Q: The target is a YhbY family RNA-binding protein from a Tissierellia bacterium: MISGKDRSYLKGLAHNLQPLLHIGKNGLSESFYAEADKILDDHELVKFAILDAADLKAKPTANQVAEALEAEFIQAVGKKFVLYRRSRTLSAADRIRLP

The starting binder is a nanobody: QVQLQESGGGLVQAGGSLRLSCAASGTTSRFLLQGWYRQAPGKERELVAGIFRSGATLYADSVKSRFTISRDNAKNTVYLQMNSLKPEDTAVYYCAARVSPRSEYEYWGQGTQVTVSS

Predicted complex (target, then binder):
């Protein structure tokens, strides 16, 4: 679990992120979860975009994905949400340093 | 080294129930997702149900509400309770696991036959 200070820091970083994953008409499929798990491990702080065809709401979707992948919910704005999970494969130099 | 062993398959009449078990040997601490796939003759293997390490679950639309996946962590065993079985559920059922943090490796059991007669 991350602190409120850590969460605020991560929200600041998230403003500059471009979405790395899009959720389309297939929704929260097994393949989505497999790709999201890999990308969270590679990047730690990841922005997701929900396409209109998915017919999903950002905050409930973000909470569902965060619970499944044991990630931290950072924010949801519009059709985008941001999750954080500390990588188990990155070196300390490549990981996000929390305050 | 991890090994997965299925049990509980068999012949059952339509409307009946079966419970599949998947016992894992070896360390399972890195499993992100454990679950069941099935393959009918002439068809591609498809996901039936999965359970994440967190406890969250996935189901194929065709089995939703009829099948329930569960896990007993003390026994390193994942179960699939299959109720209201239909002939179209006839397939070889495979237990599988994906490793966290990267799902580049999959572990598979040998498969167990489920046959549903009308």

Where do they meet?

A: Mostly along acid-rich helices of the target, around Glu30 to Asp41 and Gln64 to Leu69, with Glu70 and Arg88 in loops nearby. The nanobody contributes all three CDR loops and some framework. Numbering is sequential along each chain, with no antibody scheme. All structures and binding effects here are predictions and may be mistaken.

Q: What does methionine in place of Ser54, in the binder's CDR2, do?

A: Predicted binding is much stronger. Serine hydrogen-bonds to the backbone of the target's Glu67, whereas methionine lies against Glu67 and Glu70, probably covering their nonpolar stems. In the binder's CDR3, Pro101 gains contact with target Ala34, and Arg102 loses a salt bridge to target Asp42. This variant becomes the working design.

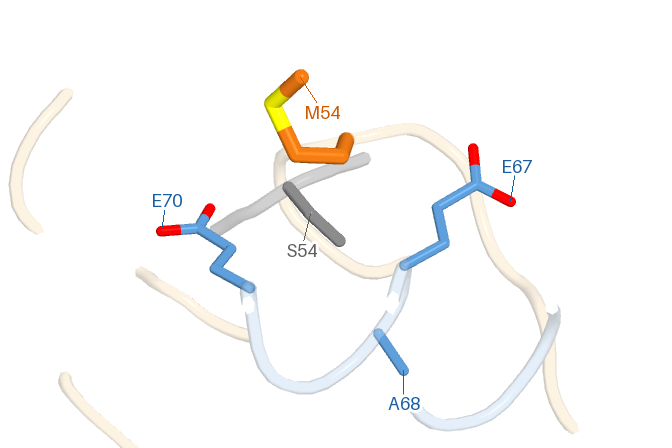
Methionine in place of Ser54 near target Glu67, Ala68 and Glu70, with the old side chain gray, the new one orange and target residues blue. The close-ups each come from a single predicted structure, whose polar contacts are dashed; only those that persist from model to model count as bonds in the text.

Q: And leucine in place of Pro101, in CDR3?

A: It outperforms the working design by far in silico and is carried forward. Both residues touch the target's Tyr33, Ala34 and Asp37, so the contacts alone don't explain the gain. Leucine may fit that helix face more snugly, or free the loop from proline's constraint.

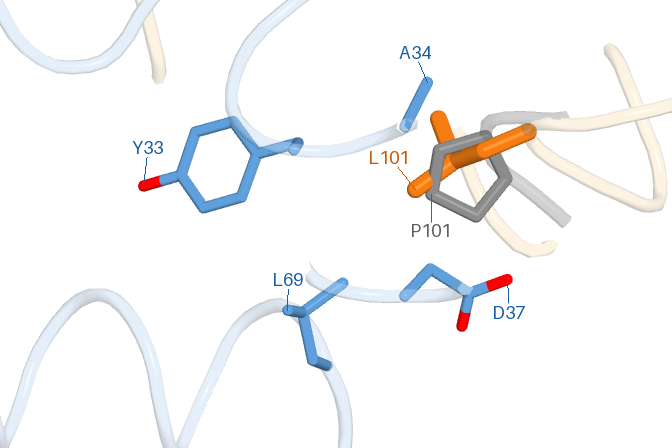
Leucine in place of Pro101, with target Tyr33, Ala34, Asp37 and Leu69.

Q: What about leucine in place of its neighbour Arg102?

A: Predicted binding weakens. Arginine forms salt bridges with the target's Asp37 and Asp41 and rests against Lys38, while leucine finds no lasting partner. This acidic patch seems to call for a long, positive side chain.

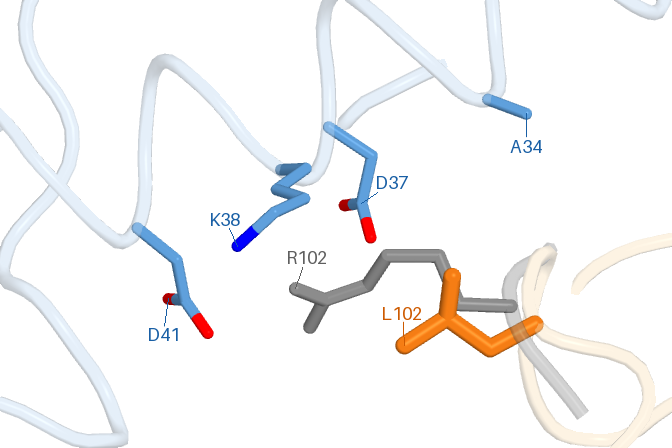
Leucine in place of Arg102, with target Ala34, Asp37, Lys38 and Asp41.

Q: How does phenylalanine in place of Leu58, in CDR2, fare?

A: It underperforms in silico. The ring keeps leucine's contact with the target's Tyr33 and adds Glu30, but binder Ala56 loses touch with target Glu67, and binder Arg102 loses its salt bridge to Asp37. The rigid bulk may nudge the nanobody out of position.

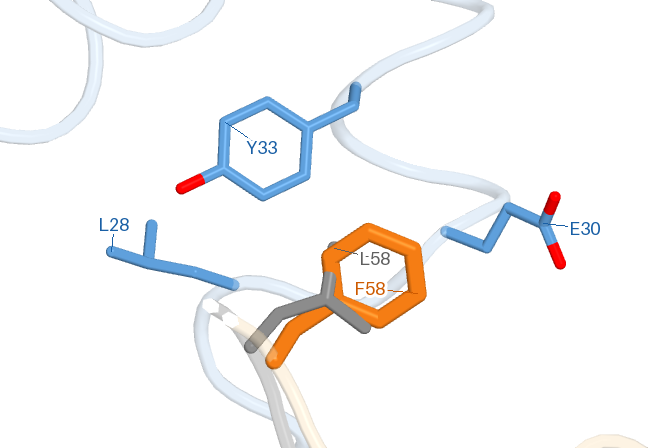
Phenylalanine in place of Leu58, with target Leu28, Glu30 and Tyr33.

Q: And tyrosine in place of Leu101?

A: Predicted binding is much weaker. Tyrosine meets the same target residues, Tyr33, Ala34 and Asp37, but the salt bridge from binder Arg102 to Asp37 disappears. The larger ring plausibly disturbs its neighbour's pairing.

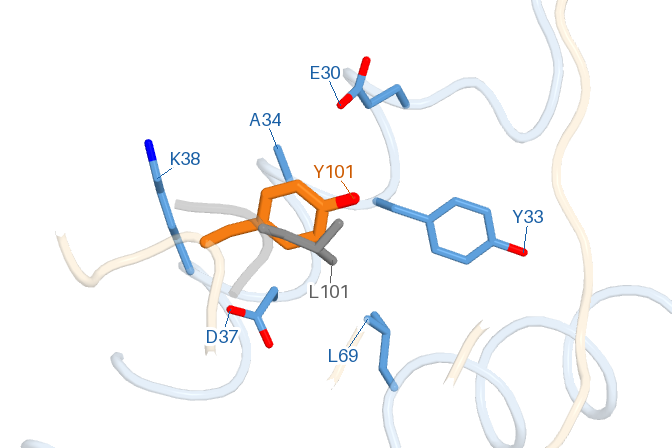
Tyrosine in place of Leu101, with target Tyr33, Ala34, Asp37 and nearby residues.

Q: What happens with lysine in place of Arg53, in CDR2?

A: This variant underperforms in silico. Arginine makes a salt bridge with the target's Glu70, which lysine only grazes. Charge alone appears insufficient, and arginine's reach and broad hydrogen-bonding tip probably matter.

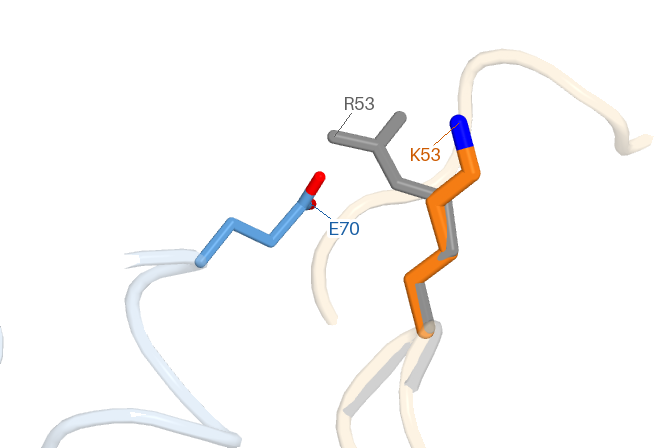
Lysine in place of Arg53, with target Glu70.

Q: And histidine in place of Leu33, in CDR1?

A: Predicted binding becomes far weaker. Leucine merely brushes the target's Glu30 and histidine holds no stable contact, too small a difference to explain the drop. Leucine may instead support the nanobody's own loops.

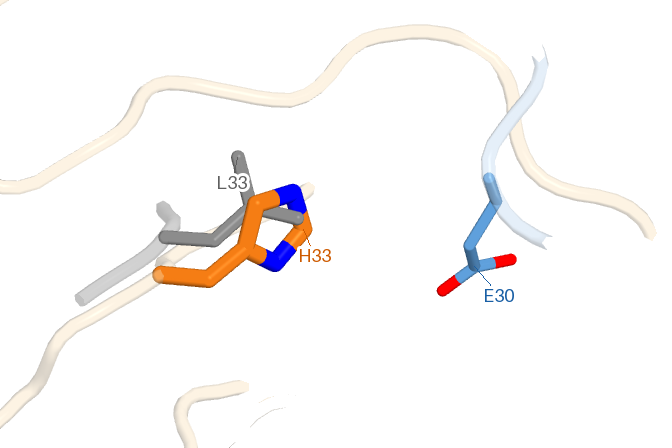
Histidine in place of Leu33, with target Glu30.

Q: What does methionine in place of Leu58 do?

A: Predicted binding is essentially unchanged, and leucine stays. Methionine keeps the contact with the target's Tyr33 and also reaches Glu30. Being flexible and nonpolar, it can presumably adapt to the space leucine fills.

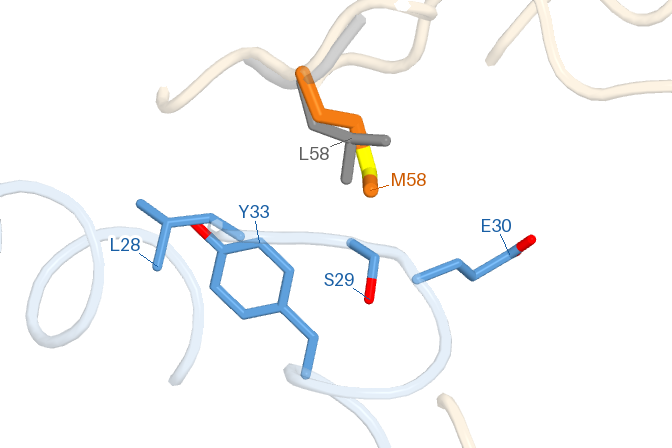
Methionine in place of Leu58, with target Leu28, Ser29, Glu30 and Tyr33.

Q: And proline in place of Leu58?

A: It underperforms badly in silico. No reliable bound arrangement emerges, so what becomes of the contact with target Tyr33 is unknown. Proline restricts the backbone and lacks an amide hydrogen, which could distort this strand of the nanobody.

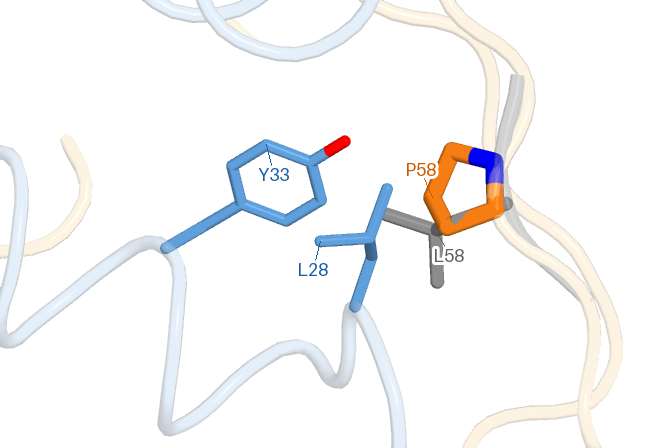
Proline in place of Leu58, overlaid on the earlier design's pose, with target Leu28 and Tyr33.

Q: What about phenylalanine in place of Gly55, in CDR2?

A: The prediction is weaker binding. Glycine sits at the fringe of the target's Glu67, and the ring finds nothing to settle on. The turn may need a backbone shape that glycine adopts more easily.

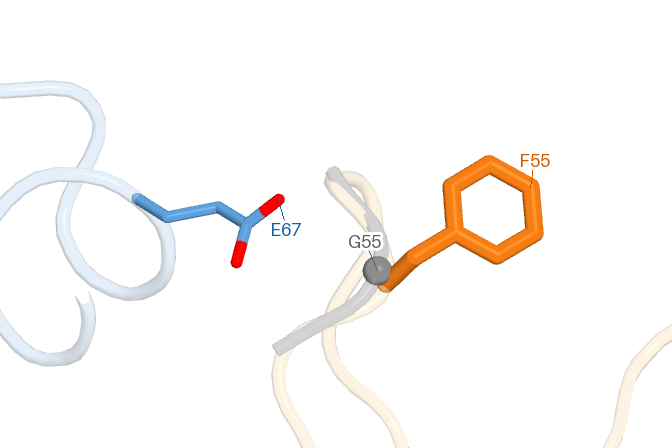
Phenylalanine in place of Gly55, with target Glu67.

Q: And lysine in place of Ala56, next door?

A: It underperforms by a wide margin in silico. Alanine nestles against the target's Glu67 and Ala68. Lysine gains a salt bridge to Glu67 and touches Gln64, but leaves Ala68, and the backbone of binder Thr57 loses its hydrogen bond to Gln64. A small residue probably lets CDR2 lie close to the helix, which seems worth more than the new charge pair.

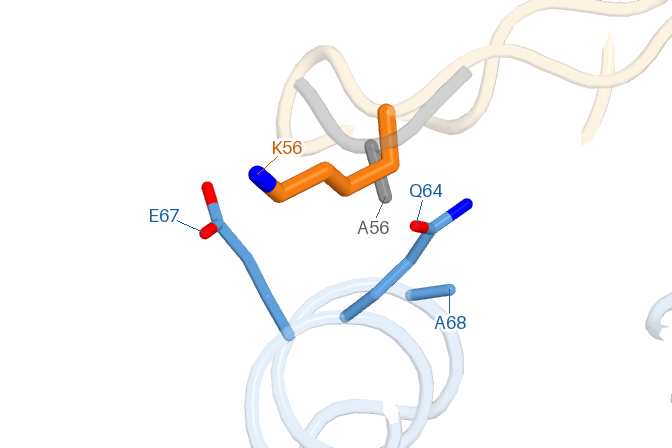
Lysine in place of Ala56, with target Gln64, Glu67 and Ala68.

Q: How does arginine in place of Leu32, in CDR1, fare?

A: Predicted binding is stronger, and this becomes the working design. Leucine by now only skims the target's Ala68 and Glu70, whereas arginine forms salt bridges with Asp37 and Glu70. These apparently outweigh the repulsion from the target's nearby Arg85 and Arg88. CDR3 also adjusts: binder Leu101 loses contact with target Tyr33 and Ala34, while binder Arg102 picks up Ala34.

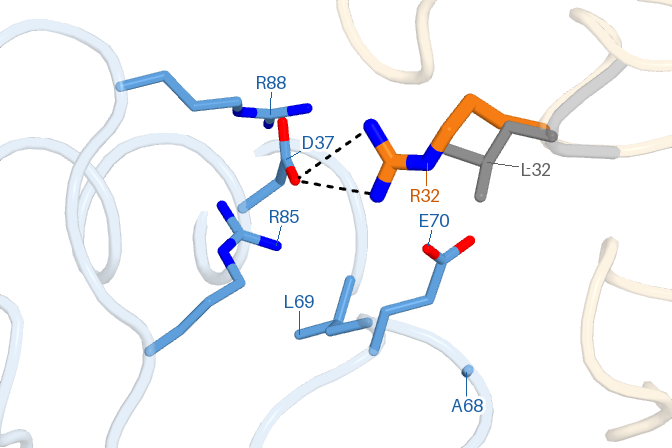
Arginine in place of Leu32, with target Asp37, Glu70, Arg85, Arg88 and nearby residues.

Q: What does tyrosine in place of Leu58 do?

A: Predicted binding weakens sharply. Tyrosine touches and hydrogen-bonds to the target's Glu30 but gives up Tyr33. The new bond seems poor compensation for the lost nonpolar contact, and the ring may fit awkwardly, as with phenylalanine.

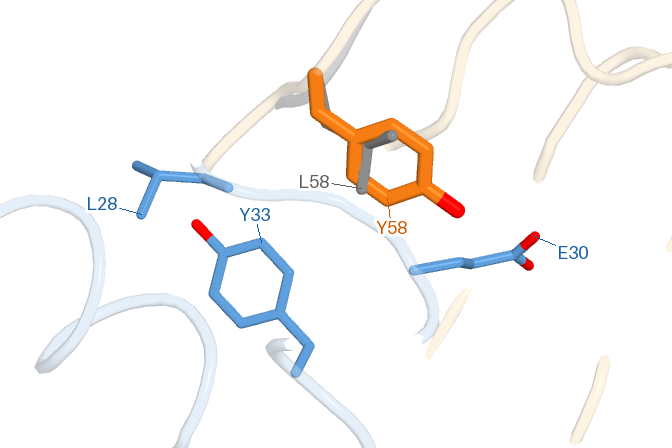
Tyrosine in place of Leu58, with target Leu28, Glu30 and Tyr33.

Q: And asparagine in place of Met54?

A: The variant underperforms in silico. Asparagine still lies against the target's Glu67 and Glu70, so the partners don't account for it. Shorter and more polar, it may cover their stems less well.

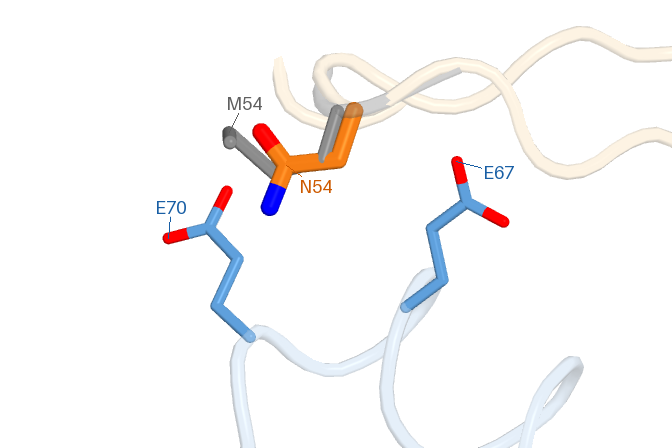
Asparagine in place of Met54, with target Glu67 and Glu70.

Q: What about serine in place of Leu58?

A: Weaker binding is predicted. Serine loses the target's Tyr33 and keeps no other regular contact. It is probably too short and polar to stand in for leucine against that ring.

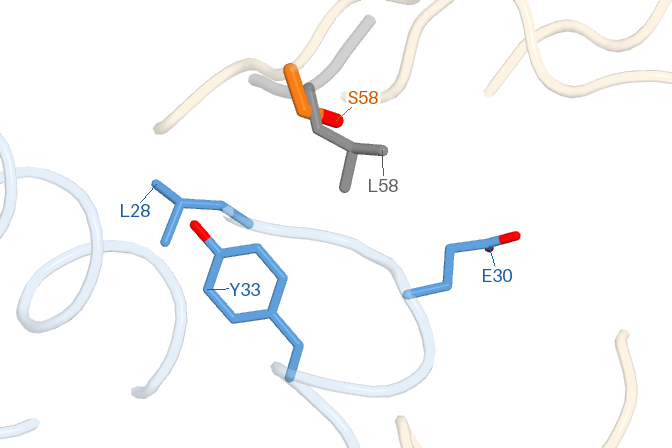
Serine in place of Leu58, with target Leu28, Glu30 and Tyr33.

Q: And isoleucine in place of Met54?

A: In silico, it underperforms the working design. The target contacts remain Glu67 and Glu70, which suggests that being nonpolar isn't enough. Isoleucine branches near the backbone, and methionine's longer, flexible chain may drape better over the glutamates.

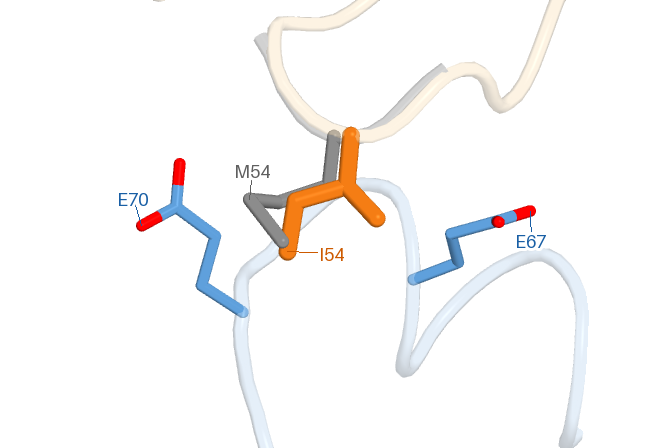
Isoleucine in place of Met54, with target Glu67 and Glu70.

Q: What happens with tyrosine in place of Phe52, in CDR2?

A: Predicted binding is weaker. Either ring sits against the target's Tyr33 and Ala68, so the contacts leave the cause open. The added hydroxyl may be unwelcome in this largely nonpolar spot.

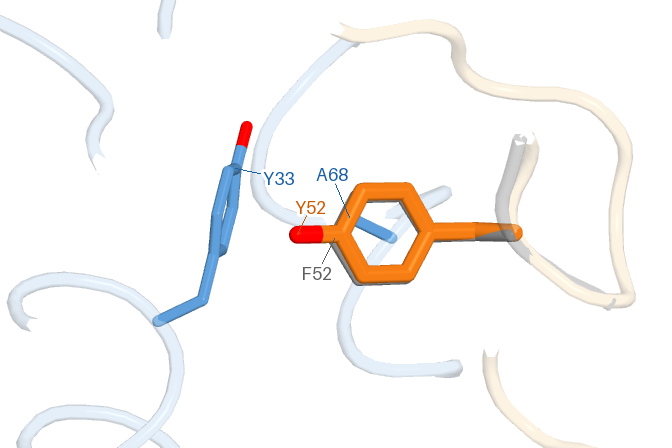
Tyrosine in place of Phe52, with target Tyr33 and Ala68.

Q: And phenylalanine in place of Leu101?

A: It underperforms in silico. The ring keeps the target's Asp37 and adds Ala34, but binder Arg102 loses both, including the Asp37 salt bridge, and picks up target Asp42. As with tyrosine here, an aromatic ring appears to displace the neighbouring arginine.

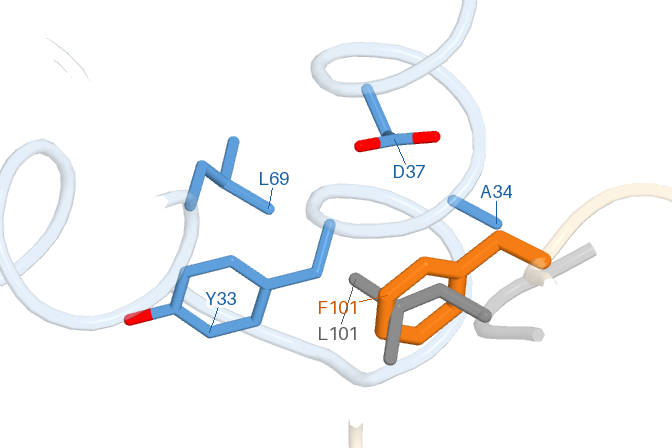
Phenylalanine in place of Leu101, with target Tyr33, Ala34, Asp37 and Leu69.

Q: What does leucine in place of Thr57, in CDR2, do?

A: Predicted binding stays about level, and threonine is kept. The hydrogen bond to the target's Gln64 survives, and since it comes from the binder's backbone, the side chain probably matters little. Binder Leu58 loses contact with target Tyr33, at no evident overall cost.

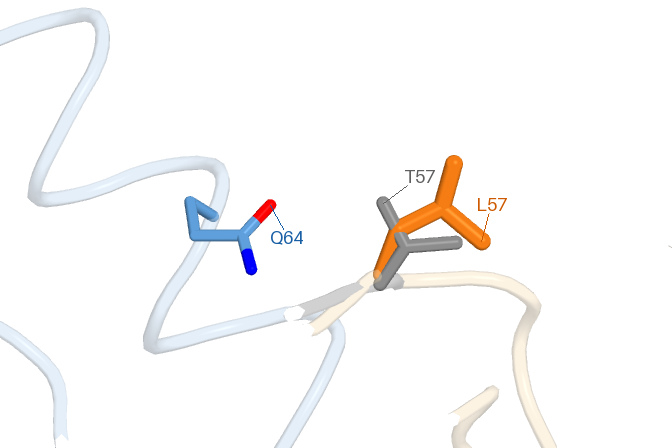
Leucine in place of Thr57, with target Gln64.

Q: Which design comes out best overall?

A: The one with three mutations: methionine in place of Ser54, leucine in place of Pro101 and arginine in place of Leu32. Its predicted binding is far stronger than the starting nanobody's, and its interface is modelled with confidence.

Its sequence is: QVQLQESGGGLVQAGGSLRLSCAASGTTSRFRLQGWYRQAPGKERELVAGIFRMGATLYADSVKSRFTISRDNAKNTVYLQMNSLKPEDTAVYYCAARVSLRSEYEYWGQGTQVTVSS

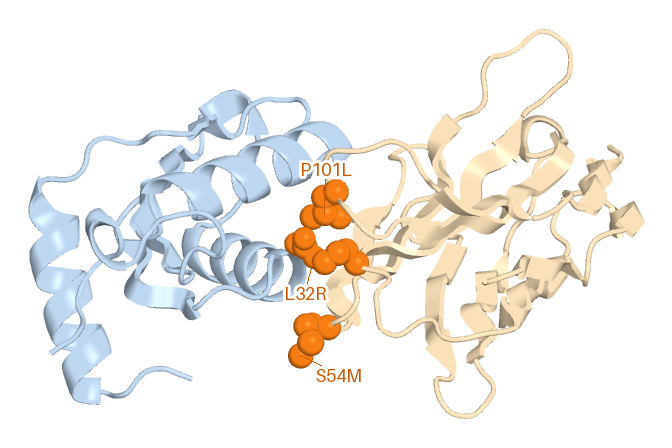
The whole final complex, with the target pale blue, the binder pale orange and the side chains that differ from the start as orange spheres.

Q: What does this target want from a binder?

A: The predictions favor arginines that reach its acidic residues: binder Arg32 to target Asp37 and Glu70, Arg53 to Glu70, and Arg102 to Asp37 and Asp41. The target's Glu30 is held by the binder's Arg98, Tyr37, Tyr105 and Leu47, though no variant tests those positions.

Among these charges, the predictions favor nonpolar side chains of the proper shape. On the binder, that means phenylalanine at 52 against target Tyr33 and Ala68, methionine at 54 across Glu67 and Glu70, leucine or methionine at 58 against Tyr33, and leucine at 101 against Asp37. Binder Gly55 and Ala56 are best left small, and Leu33 is worth keeping despite its slight contact.

They disfavor aromatic rings at binder positions 55, 58 and 101, proline or serine at 58, a hydroxyl on the ring at 52, and giving up Arg53 or Arg102. Even on this acidic surface, a new salt bridge or hydrogen bond can come with weaker predicted binding when close packing is lost, as with lysine at 56 and tyrosine at 58.